Student: The target is a response regulator receiver from Verrucomicrobiota, possibly one domain of a larger protein.

Target sequence: MAKILIADDEESVLEVVKRILAVDGHEVIEARDGEEAIRKIRTEKPAVALIDLFMPRKEGLETIMQLRKTCPELKIIAVSGGNPTHGMSFLEMATRLGAHRTMAKPFSMEDLRSTIAELLAEGA

Starting minibinder: SEEEFDSLVRFFRRRIKKNPKVRALAIAFEKGLPFDEDTYAAGSDEEIEEAARHVARLALNGKDEEFTDRFFDALAKV

Structure prediction before any mutation:
């Protein structure tokens, strides 16, 4: 059982993540944008944060860089629903900037739960 | 996509503005000049904006992967 933050502006994504993580008894902290996420991470100190990269009002890459500097113990999963037609993907950019794992939406219950379990084990 | 480009430009602008090594690398590359941290560390707002747009175009279009790799490595070190 751990505190997990999810930053995503889609209510349906937040609800799905909460349902999936409740199976393992995790406490889920919601944020609708990067500024809210950083503020809540500072106060709640979650073990893992899922950060959605692709939103008009959300600066996911900036959020990840800032968290890597201010919260180095936080494990970060970068989440994205889109694939680029050319060039470097946003998930690849997030990995280069310090995300510990990446996941494309839609993601499965098993993948999300196992990824979080792996990251929590690494945090020891 | 236009939203992805705008997001990246804002992201790169902030990083280039805050870090003199990142700024020097981006401005020198945009101008086609040898890298010189001291010469371009101050960078005007106009130079920073043009450098941010240039890096964003390269990253999304897949051009000059060696530069974009070096640029992201520099960002990660700071």
């Amino acid at each position: 059982m751990a505190k997990i933050l999810i930053a995503d502006d889609e209510e349906s994504v937040l609800e799905v993540v909460k349902r999936i993580l409740a199976v393992d008894g995790h406490e889920v902290i919601e944020a609708r944008d990067g500024e809210e996420a950083i503020r809540k991470i500072r106060t709640e100190k979650p073990a893992v944060a899922l950060i959605d990269l692709f939103m008009p009002r959300k600066e996911g890459l900036e959020t990840i860089m800032q968290l890597r500097k201010t919260c180095p113990e936080l494990k970060i999963i970068a989440v994205s629903g889109g694939n680029p037609t050319h060039g470097m993907s946003f998930l690849e950019m997030a990995t280069r900037l310090g995300a510990h794992r990446t996941m494309a939406k839609p993601f499965s219950m098993e993948d999300l739960r196992s990824t979080i379990a792996e990251l929590l084990a690494e945090g020891a | 996509s236009e939203e992805e480009f705008d997001s990246l430009v804002r992201f790169f602008r902030r990083r280039i503005k805050k870090n003199p090594k990142v700024r020097a690398l981006a401005i020198a590359f945009e101008k086609g000049l040898p890298f010189d941290e001291d010469t371009y560390a101050a960078g005007s707002d106009e130079e920073i904006e043009e450098a941010a747009r240039h890096v964003a175009r390269l990253a999304l279009n897949g051009k000059d992967e060696e530069f974009t790799d070096r640029f992201f490595d520099a960002l990660a070190k700071v």

Tutor: Every structure and every effect on binding here is a computed prediction, not a measurement.

Student: The first candidate is S7Y/L33E, in the binder's first helix and a loop. The starting design has no reliable placement on the target, so neither old residue has known contacts. What is the net effect on binding?

Tutor: A predicted gain, so this becomes the template, the design that further mutations build on. Tyr7 lies against the target's Leu53, Phe54, Glu59, Leu61 and Phe90, and hydrogen bonds to the backbone of Leu53, Gly60 and Leu61. Glu33 makes no lasting contact. Tyrosine is the likelier cause, with a ring to bury and a hydroxyl to anchor it.

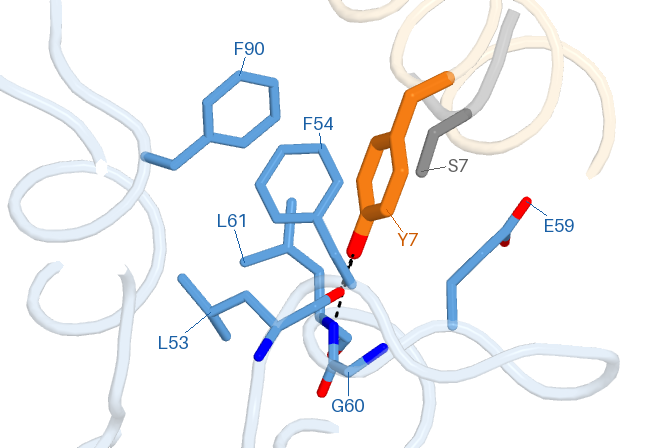
S7Y beside target Leu53, Phe54, Gly60, Leu61 and Phe90, with the old side chain gray, the new one orange and target residues blue. These views use one predicted model apiece and draw its polar contacts as dashes; some don't hold up in repeat predictions, and the text doesn't count them.

Student: How would you rate F72V/L75Y/A76V, in the fourth helix? Phe72 rests against target Met88, Met93, Arg96 and Leu97, Leu75 meets Leu97, and Ala76 grazes Arg96 and Leu97.

Tutor: Very harmful, most likely. The model can no longer place the binder with confidence. Valine may leave the ring's space unfilled while the two enlarged residues crowd their neighbors, but their effects cannot be separated.

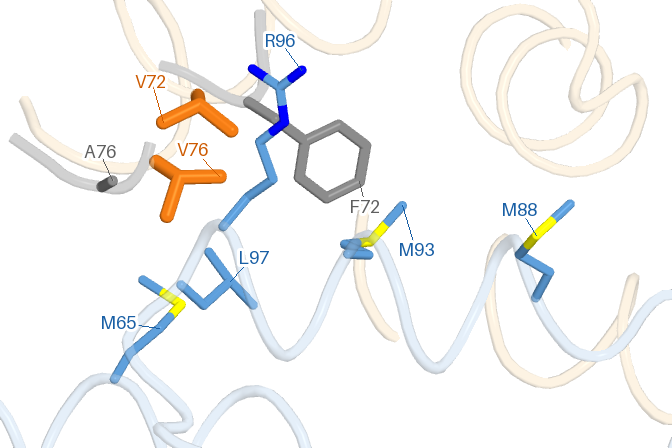
F72V and A76V near target Met88, Met93, Arg96 and Leu97.

Student: Is the interaction likely to be reinforced by F72Q alone, changing the ring at that same patch?

Tutor: No, likely badly undermined, and again no dependable pose emerges. A polar amide is presumably a poor substitute for a ring among methionines and leucine.

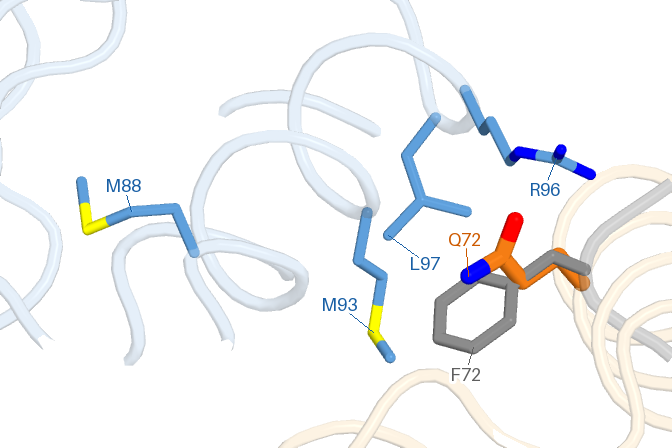
F72Q with target Met88, Met93, Arg96 and Leu97.

Student: In the first helix, Leu8 touches target Phe90 and Met93, and Arg10 forms a salt bridge with target Glu59. True or false: L8P/R10N strengthens binding.

Tutor: False; predicted binding gets weaker, and the placement becomes uncertain. Proline tends to disrupt a helix, and asparagine has no charge for the bridge. Either could be responsible.

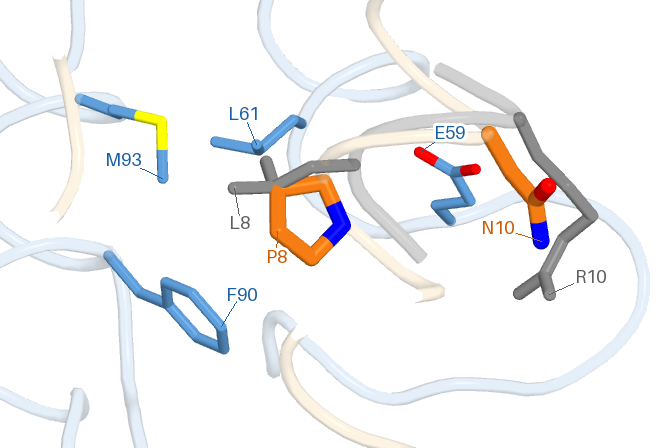
L8P and R10N near target Glu59, Phe90 and Met93.

Student: What is the net effect of E4M/L8S/N61Y? Glu4 touches target Phe90, Leu8 touches Phe90 and Met93, and Asn61, in the third helix, brushes His86 and Gly87.

Tutor: A predicted loss. Met4 shifts to target Phe54, Ser8 keeps Phe90 but loses Met93, and Tyr61 remains peripheral. The binder's Leu60 picks up Phe90, yet that may not make up for the hydrophobic surface removed at position 8.

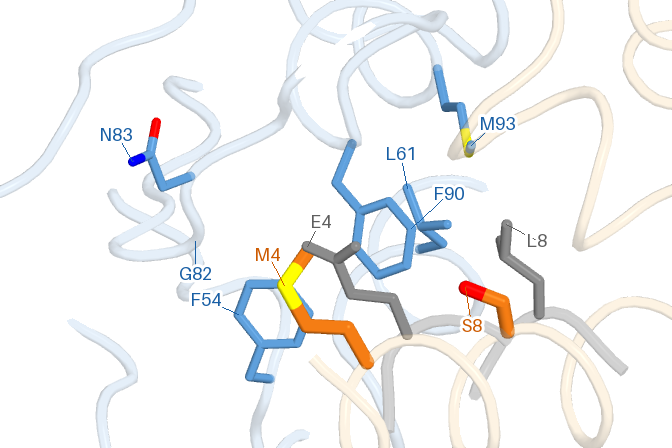
E4M and L8S near target Phe54, Phe90 and Met93.

Student: Rate E3R/A59V. Glu3 has no regular partner, while Ala59, in the third helix, makes a backbone-to-backbone hydrogen bond with target Met88.

Tutor: Beneficial, most likely, and both join the template. Arg3 reaches target Phe54, and Val59 keeps the backbone bond while adding Met93. The binder's Asp69 and Asp73 also engage target Arg96, by a backbone hydrogen bond and a salt bridge respectively. Valine plausibly fills spare room, though arginine may share the credit.

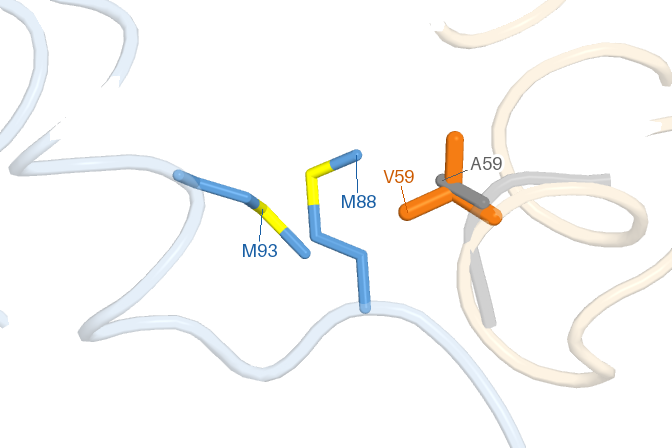
A59V beside target Met88 and Met93.

Student: Is the interaction likely to be reinforced by L8I/R10Y/A76G? Leu8 sits against target Phe90 and Met93, Arg10 pairs with Glu59, and Ala76 skims Arg96 and Leu97.

Tutor: No, likely undermined. Ile8 keeps both partners, Tyr10 meets target Lys58, and Gly76 falls out of contact. Target Glu59 loses its bridges to the binder's Arg10 and Arg14, and Tyr7 loses target Glu59 and its bond to Gly60. Disrupting that polar network probably outweighs the few new contacts.

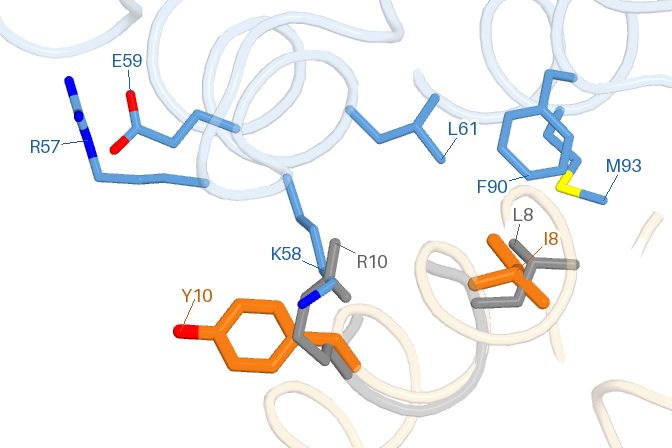
L8I and R10Y near target Lys58, Glu59, Phe90 and Met93.

Student: Glu4 now lies against target Phe54 and Phe90. True or false: E4N strengthens binding.

Tutor: True, predicted binding improves, and the template takes Asn4. It keeps Phe90 and hydrogen bonds to the backbone of target Pro84, while the binder's Leu60 gains a backbone bond with His86. The short amide can donate a hydrogen bond, which a carboxylate cannot, and seems to seat this target loop better.

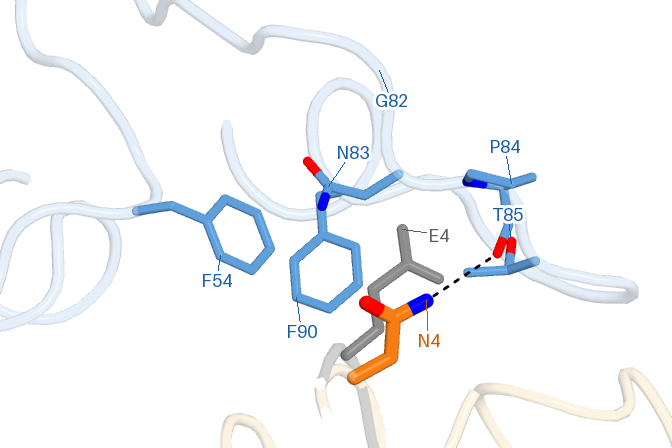
E4N near target Phe54, Pro84 and Phe90.

Student: What is the net effect of Y7H/L60A? Tyr7 has three backbone partners in its site between target Leu53, Phe54, Glu59, Leu61 and Phe90. Leu60 touches target Thr85 and bonds backbone to backbone with His86 and Gly87.

Tutor: A large predicted loss. His7 retains only Phe54, and Ala60 has just a backbone hydrogen bond to Thr85. Asn4 gains Phe54, but histidine is probably too short to reach the hydroxyl's partners. Both sites deteriorate, so neither takes all the blame.

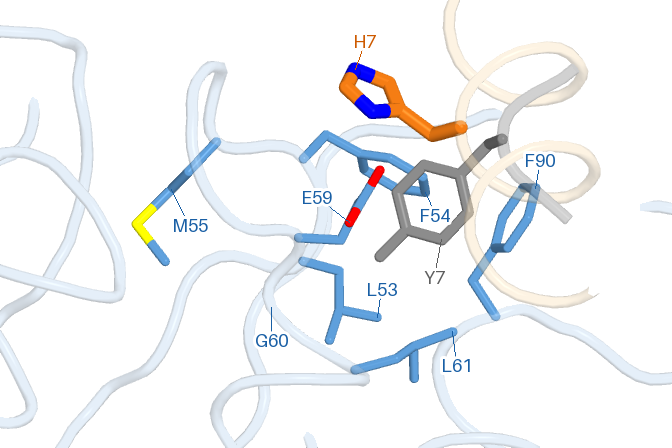
Y7H near target Leu53, Phe54, Gly60, Leu61 and Phe90.

Student: Rate F72I, at the ring that covers target Met88, Met93, Arg96 and Leu97.

Tutor: Harmful, most likely. Ile72 holds the first three, but both it and the binder's Leu75 lose Leu97. Unlike glutamine it preserves the pose, suggesting that hydrophobicity matters here and that the ring's reach adds something more.

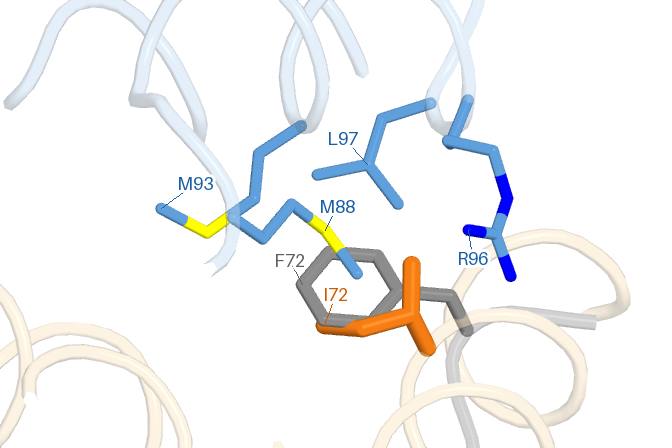
F72I with target Met88, Met93, Arg96 and Leu97.

Student: Is the interaction likely to be reinforced by N4E/Y7R/K77S? Asn4 bonds to target Pro84 and touches Phe90, Tyr7 occupies its site by Leu53 and Leu61, and Lys77, in the fourth helix, grazes target Lys69.

Tutor: No, likely severely undermined. Glu4 keeps only Phe90, Arg7 only Phe54, and Ser77 nothing, while the binder's Leu60 loses Thr85. Most of the vanished contacts are tyrosine's, so I suspect a flexible, charged arginine fits that site poorly.

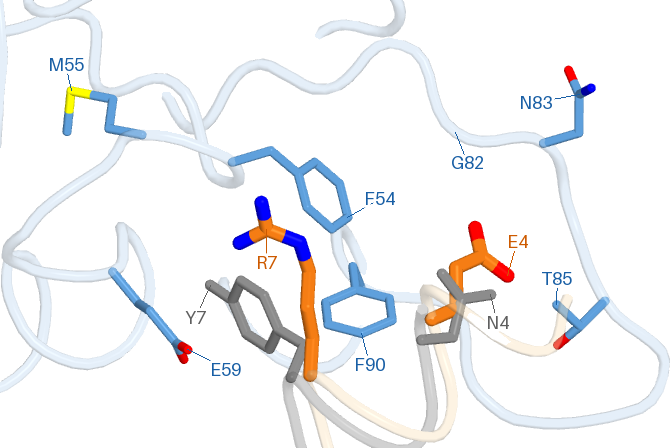
Y7R and N4E near target Phe54, Glu59 and Phe90.

Student: Arg15, in the first helix, bridges to target Glu62 and touches Met65. Val59 bonds to the Met88 backbone and touches Met93. True or false: R15H/V59W strengthens binding.

Tutor: False; predicted binding gets much weaker. His15 hydrogen bonds to Glu62 and keeps Met65. Trp59 spreads over target Met88, Glu92, Met93 and Arg96, but the backbone bond disappears. Despite further hydrophobic contacts elsewhere, Tyr7 loses Leu53 and Gly60, and Leu60 loses Thr85. The bulky indole may lever the binder out of position.

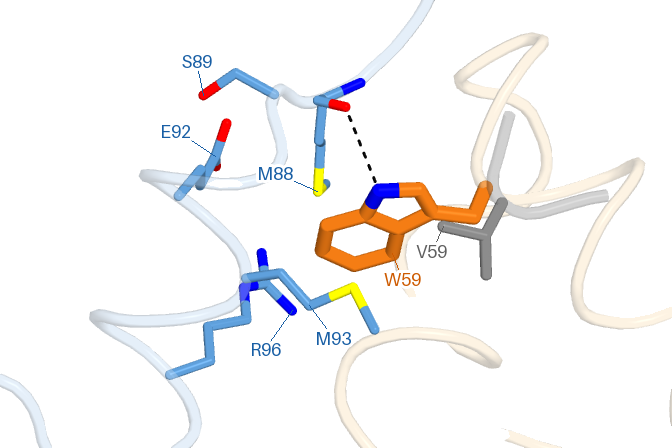
V59W near target Met88, Glu92, Met93 and Arg96.

Student: What is the net effect of N4L, replacing the amide that bonds to target Pro84 and touches Phe90?

Tutor: A large predicted loss. Leu4 touches target Phe54 and Phe90 but cannot make that bond. Glutamate lacks it too, so the damage probably also reflects a shifted fit: Tyr7 again loses Leu53 and Gly60, and Leu60 loses Thr85.

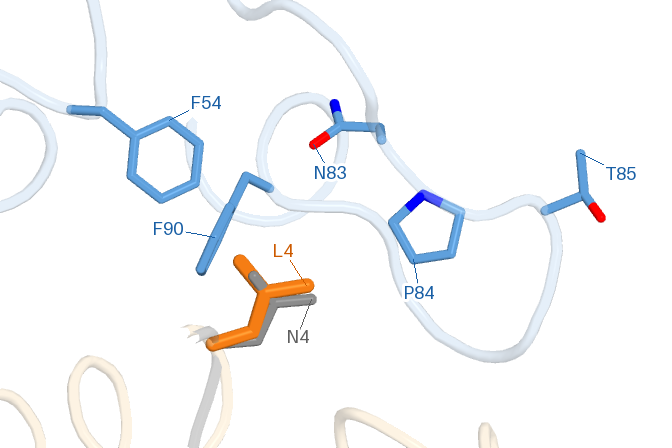
N4L near target Phe54, Pro84 and Phe90.

Student: Rate Y7I/L8N/R14Y, all in the first helix. Tyr7 bonds to the backbone of target Leu53, Gly60 and Leu61, Leu8 meets Phe90 and Met93, and Arg14 bridges to Glu59 and Glu62.

Tutor: Very harmful, most likely, with no trustworthy pose left. The hydroxyl, a hydrophobic side chain and a positive charge go together, and any of those losses could matter.

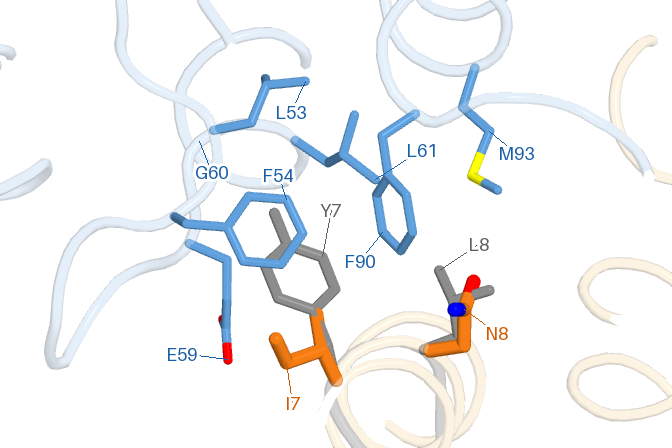
Y7I and L8N laid onto the template's pose, near target Leu53, Leu61, Phe90 and Met93.

Student: Is the interaction likely to be reinforced by D73N/A76T? Asp73 bridges to target Arg96, and Ala76 lightly touches Lys69, Arg96 and Leu97.

Tutor: No, likely left as is, so the template stays. Asn73 only brushes Arg96, while Thr76 settles against Leu97. Either the bridge contributes little or the new packing offsets its loss.

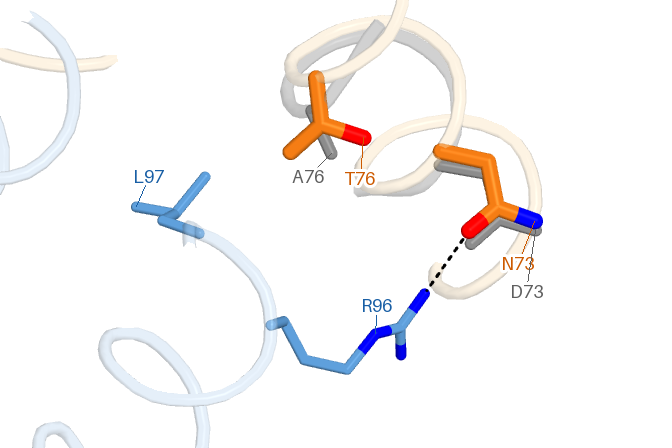
A76T and D73N beside target Arg96 and Leu97.

Student: Glu2 has no steady partner, Asn4 engages target Pro84 and Phe90, and Arg15 engages Glu62 and Met65. True or false: E2Q/N4E/R15Q strengthens binding.

Tutor: False; predicted binding is essentially unchanged, and nothing is carried forward. Gln2 stays free, Glu4 keeps only Phe90, and Leu60 loses its bond to target His86. Gln15 keeps Met65, while the binder's Lys18 takes over the bridge to Glu62. Since asparagine outperformed glutamate earlier, the other changes may be offsetting a cost at position 4.

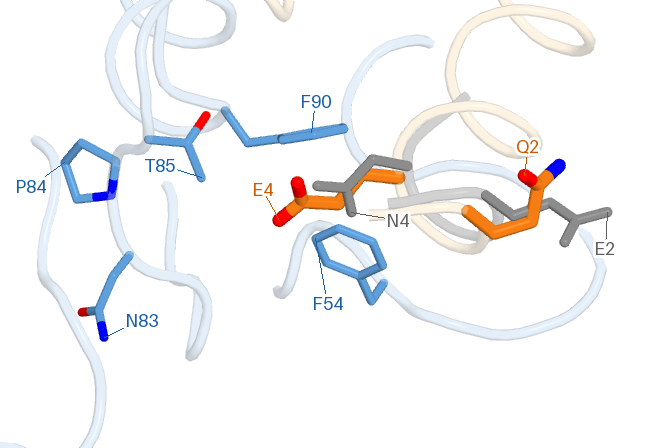
N4E and E2Q near target Phe54, Pro84 and Phe90.

Student: What is the net effect of L8N/L60M? Leu8 contacts target Phe90 and Met93, and Leu60 holds the loop from Thr85 to Gly87.

Tutor: A large predicted loss. Asn8 loses Met93, Met60 merely skims the loop without the backbone bonds, and Tyr7 loses Leu53 and Gly60. The two leucines may help align the whole interface, though neither is changed alone.

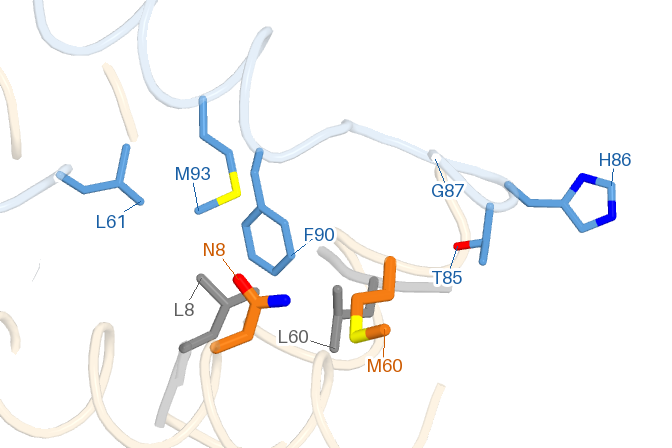
L60M and L8N near target Thr85, His86, Gly87, Phe90 and Met93.

Student: Rate R15Q/G43A/N61S. Arg15 pairs with target Glu62 and touches Met65, Gly43 sits in a loop without steady target contact, and Asn61 grazes His86 and Gly87.

Tutor: Beneficial, most likely, and all three are kept. Gln15 retains Met65, Lys18 again bridges to Glu62, and Arg14 now also lies against that glutamate. Ala43 makes no contact and Ser61 stays marginal. The rearrangement around Glu62 may help, but the contacts do not settle which mutation earns the gain.

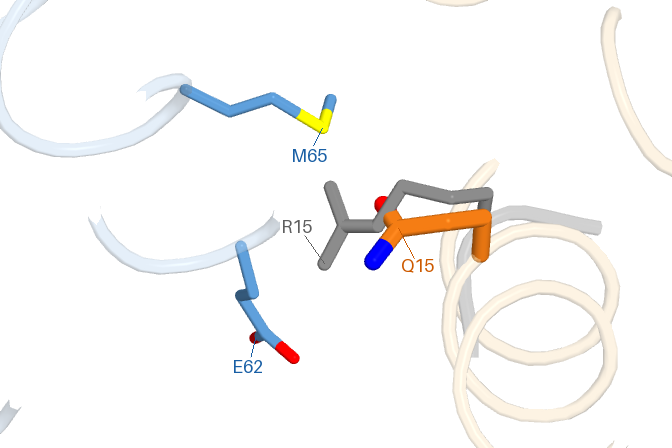
R15Q beside target Glu62 and Met65.

Student: Which design comes out best overall?

Tutor: That last candidate, which carries E3R/E4N/S7Y/R15Q/L33E/G43A/A59V/N61S. It has a confidently modelled interface and far better predicted binding than the start.

Final sequence: SERNFDYLVRFFRRQIKKNPKVRALAIAFEKGEPFDEDTYAAASDEEIEEAARHVARLVLSGKDEEFTDRFFDALAKV

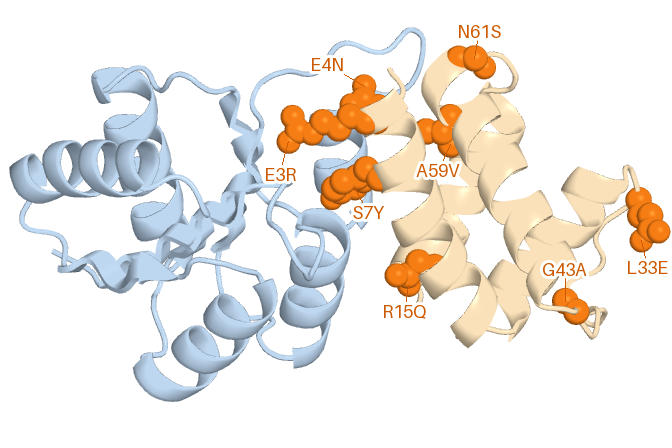
The whole final complex, with the target pale blue, the binder pale orange and side chains that differ from the start as orange spheres.

Student: So what does this target want from a binder?

Tutor: The predictions favor hydrophobic packing held in place by backbone hydrogen bonds. On the binder's first helix, they favor tyrosine at 7, bonding to target Leu53, Gly60 and Leu61, and a short amide at 4 for Pro84. Leu8 covers target Phe90 and Met93, and Phe11 covers Leu61, Met65 and Leu97, though Phe11 is never varied. Positive side chains at 10, 14 and 18 meet target Glu59 and Glu62, so position 15 can be neutral.

On the third helix, they favor a modest valine at 59 and leucine at 60, whose backbones pair with the target's loop from His86 to Met88. On the fourth, they favor phenylalanine at 72 over target Met88, Met93, Arg96 and Leu97, flanked by Leu75. The bridge from Asp73 looks more negotiable.

They disfavor leucine at 4 and smaller or polar residues at 72. With less certainty, since these come in combinations, they disfavor replacing Tyr7 or Leu60, polar residues or proline at 8, losing the charges facing target Glu59, and tryptophan at 59. Extra hydrophobic contact is not predicted to pay when it displaces the hydrogen bonds that position the binder.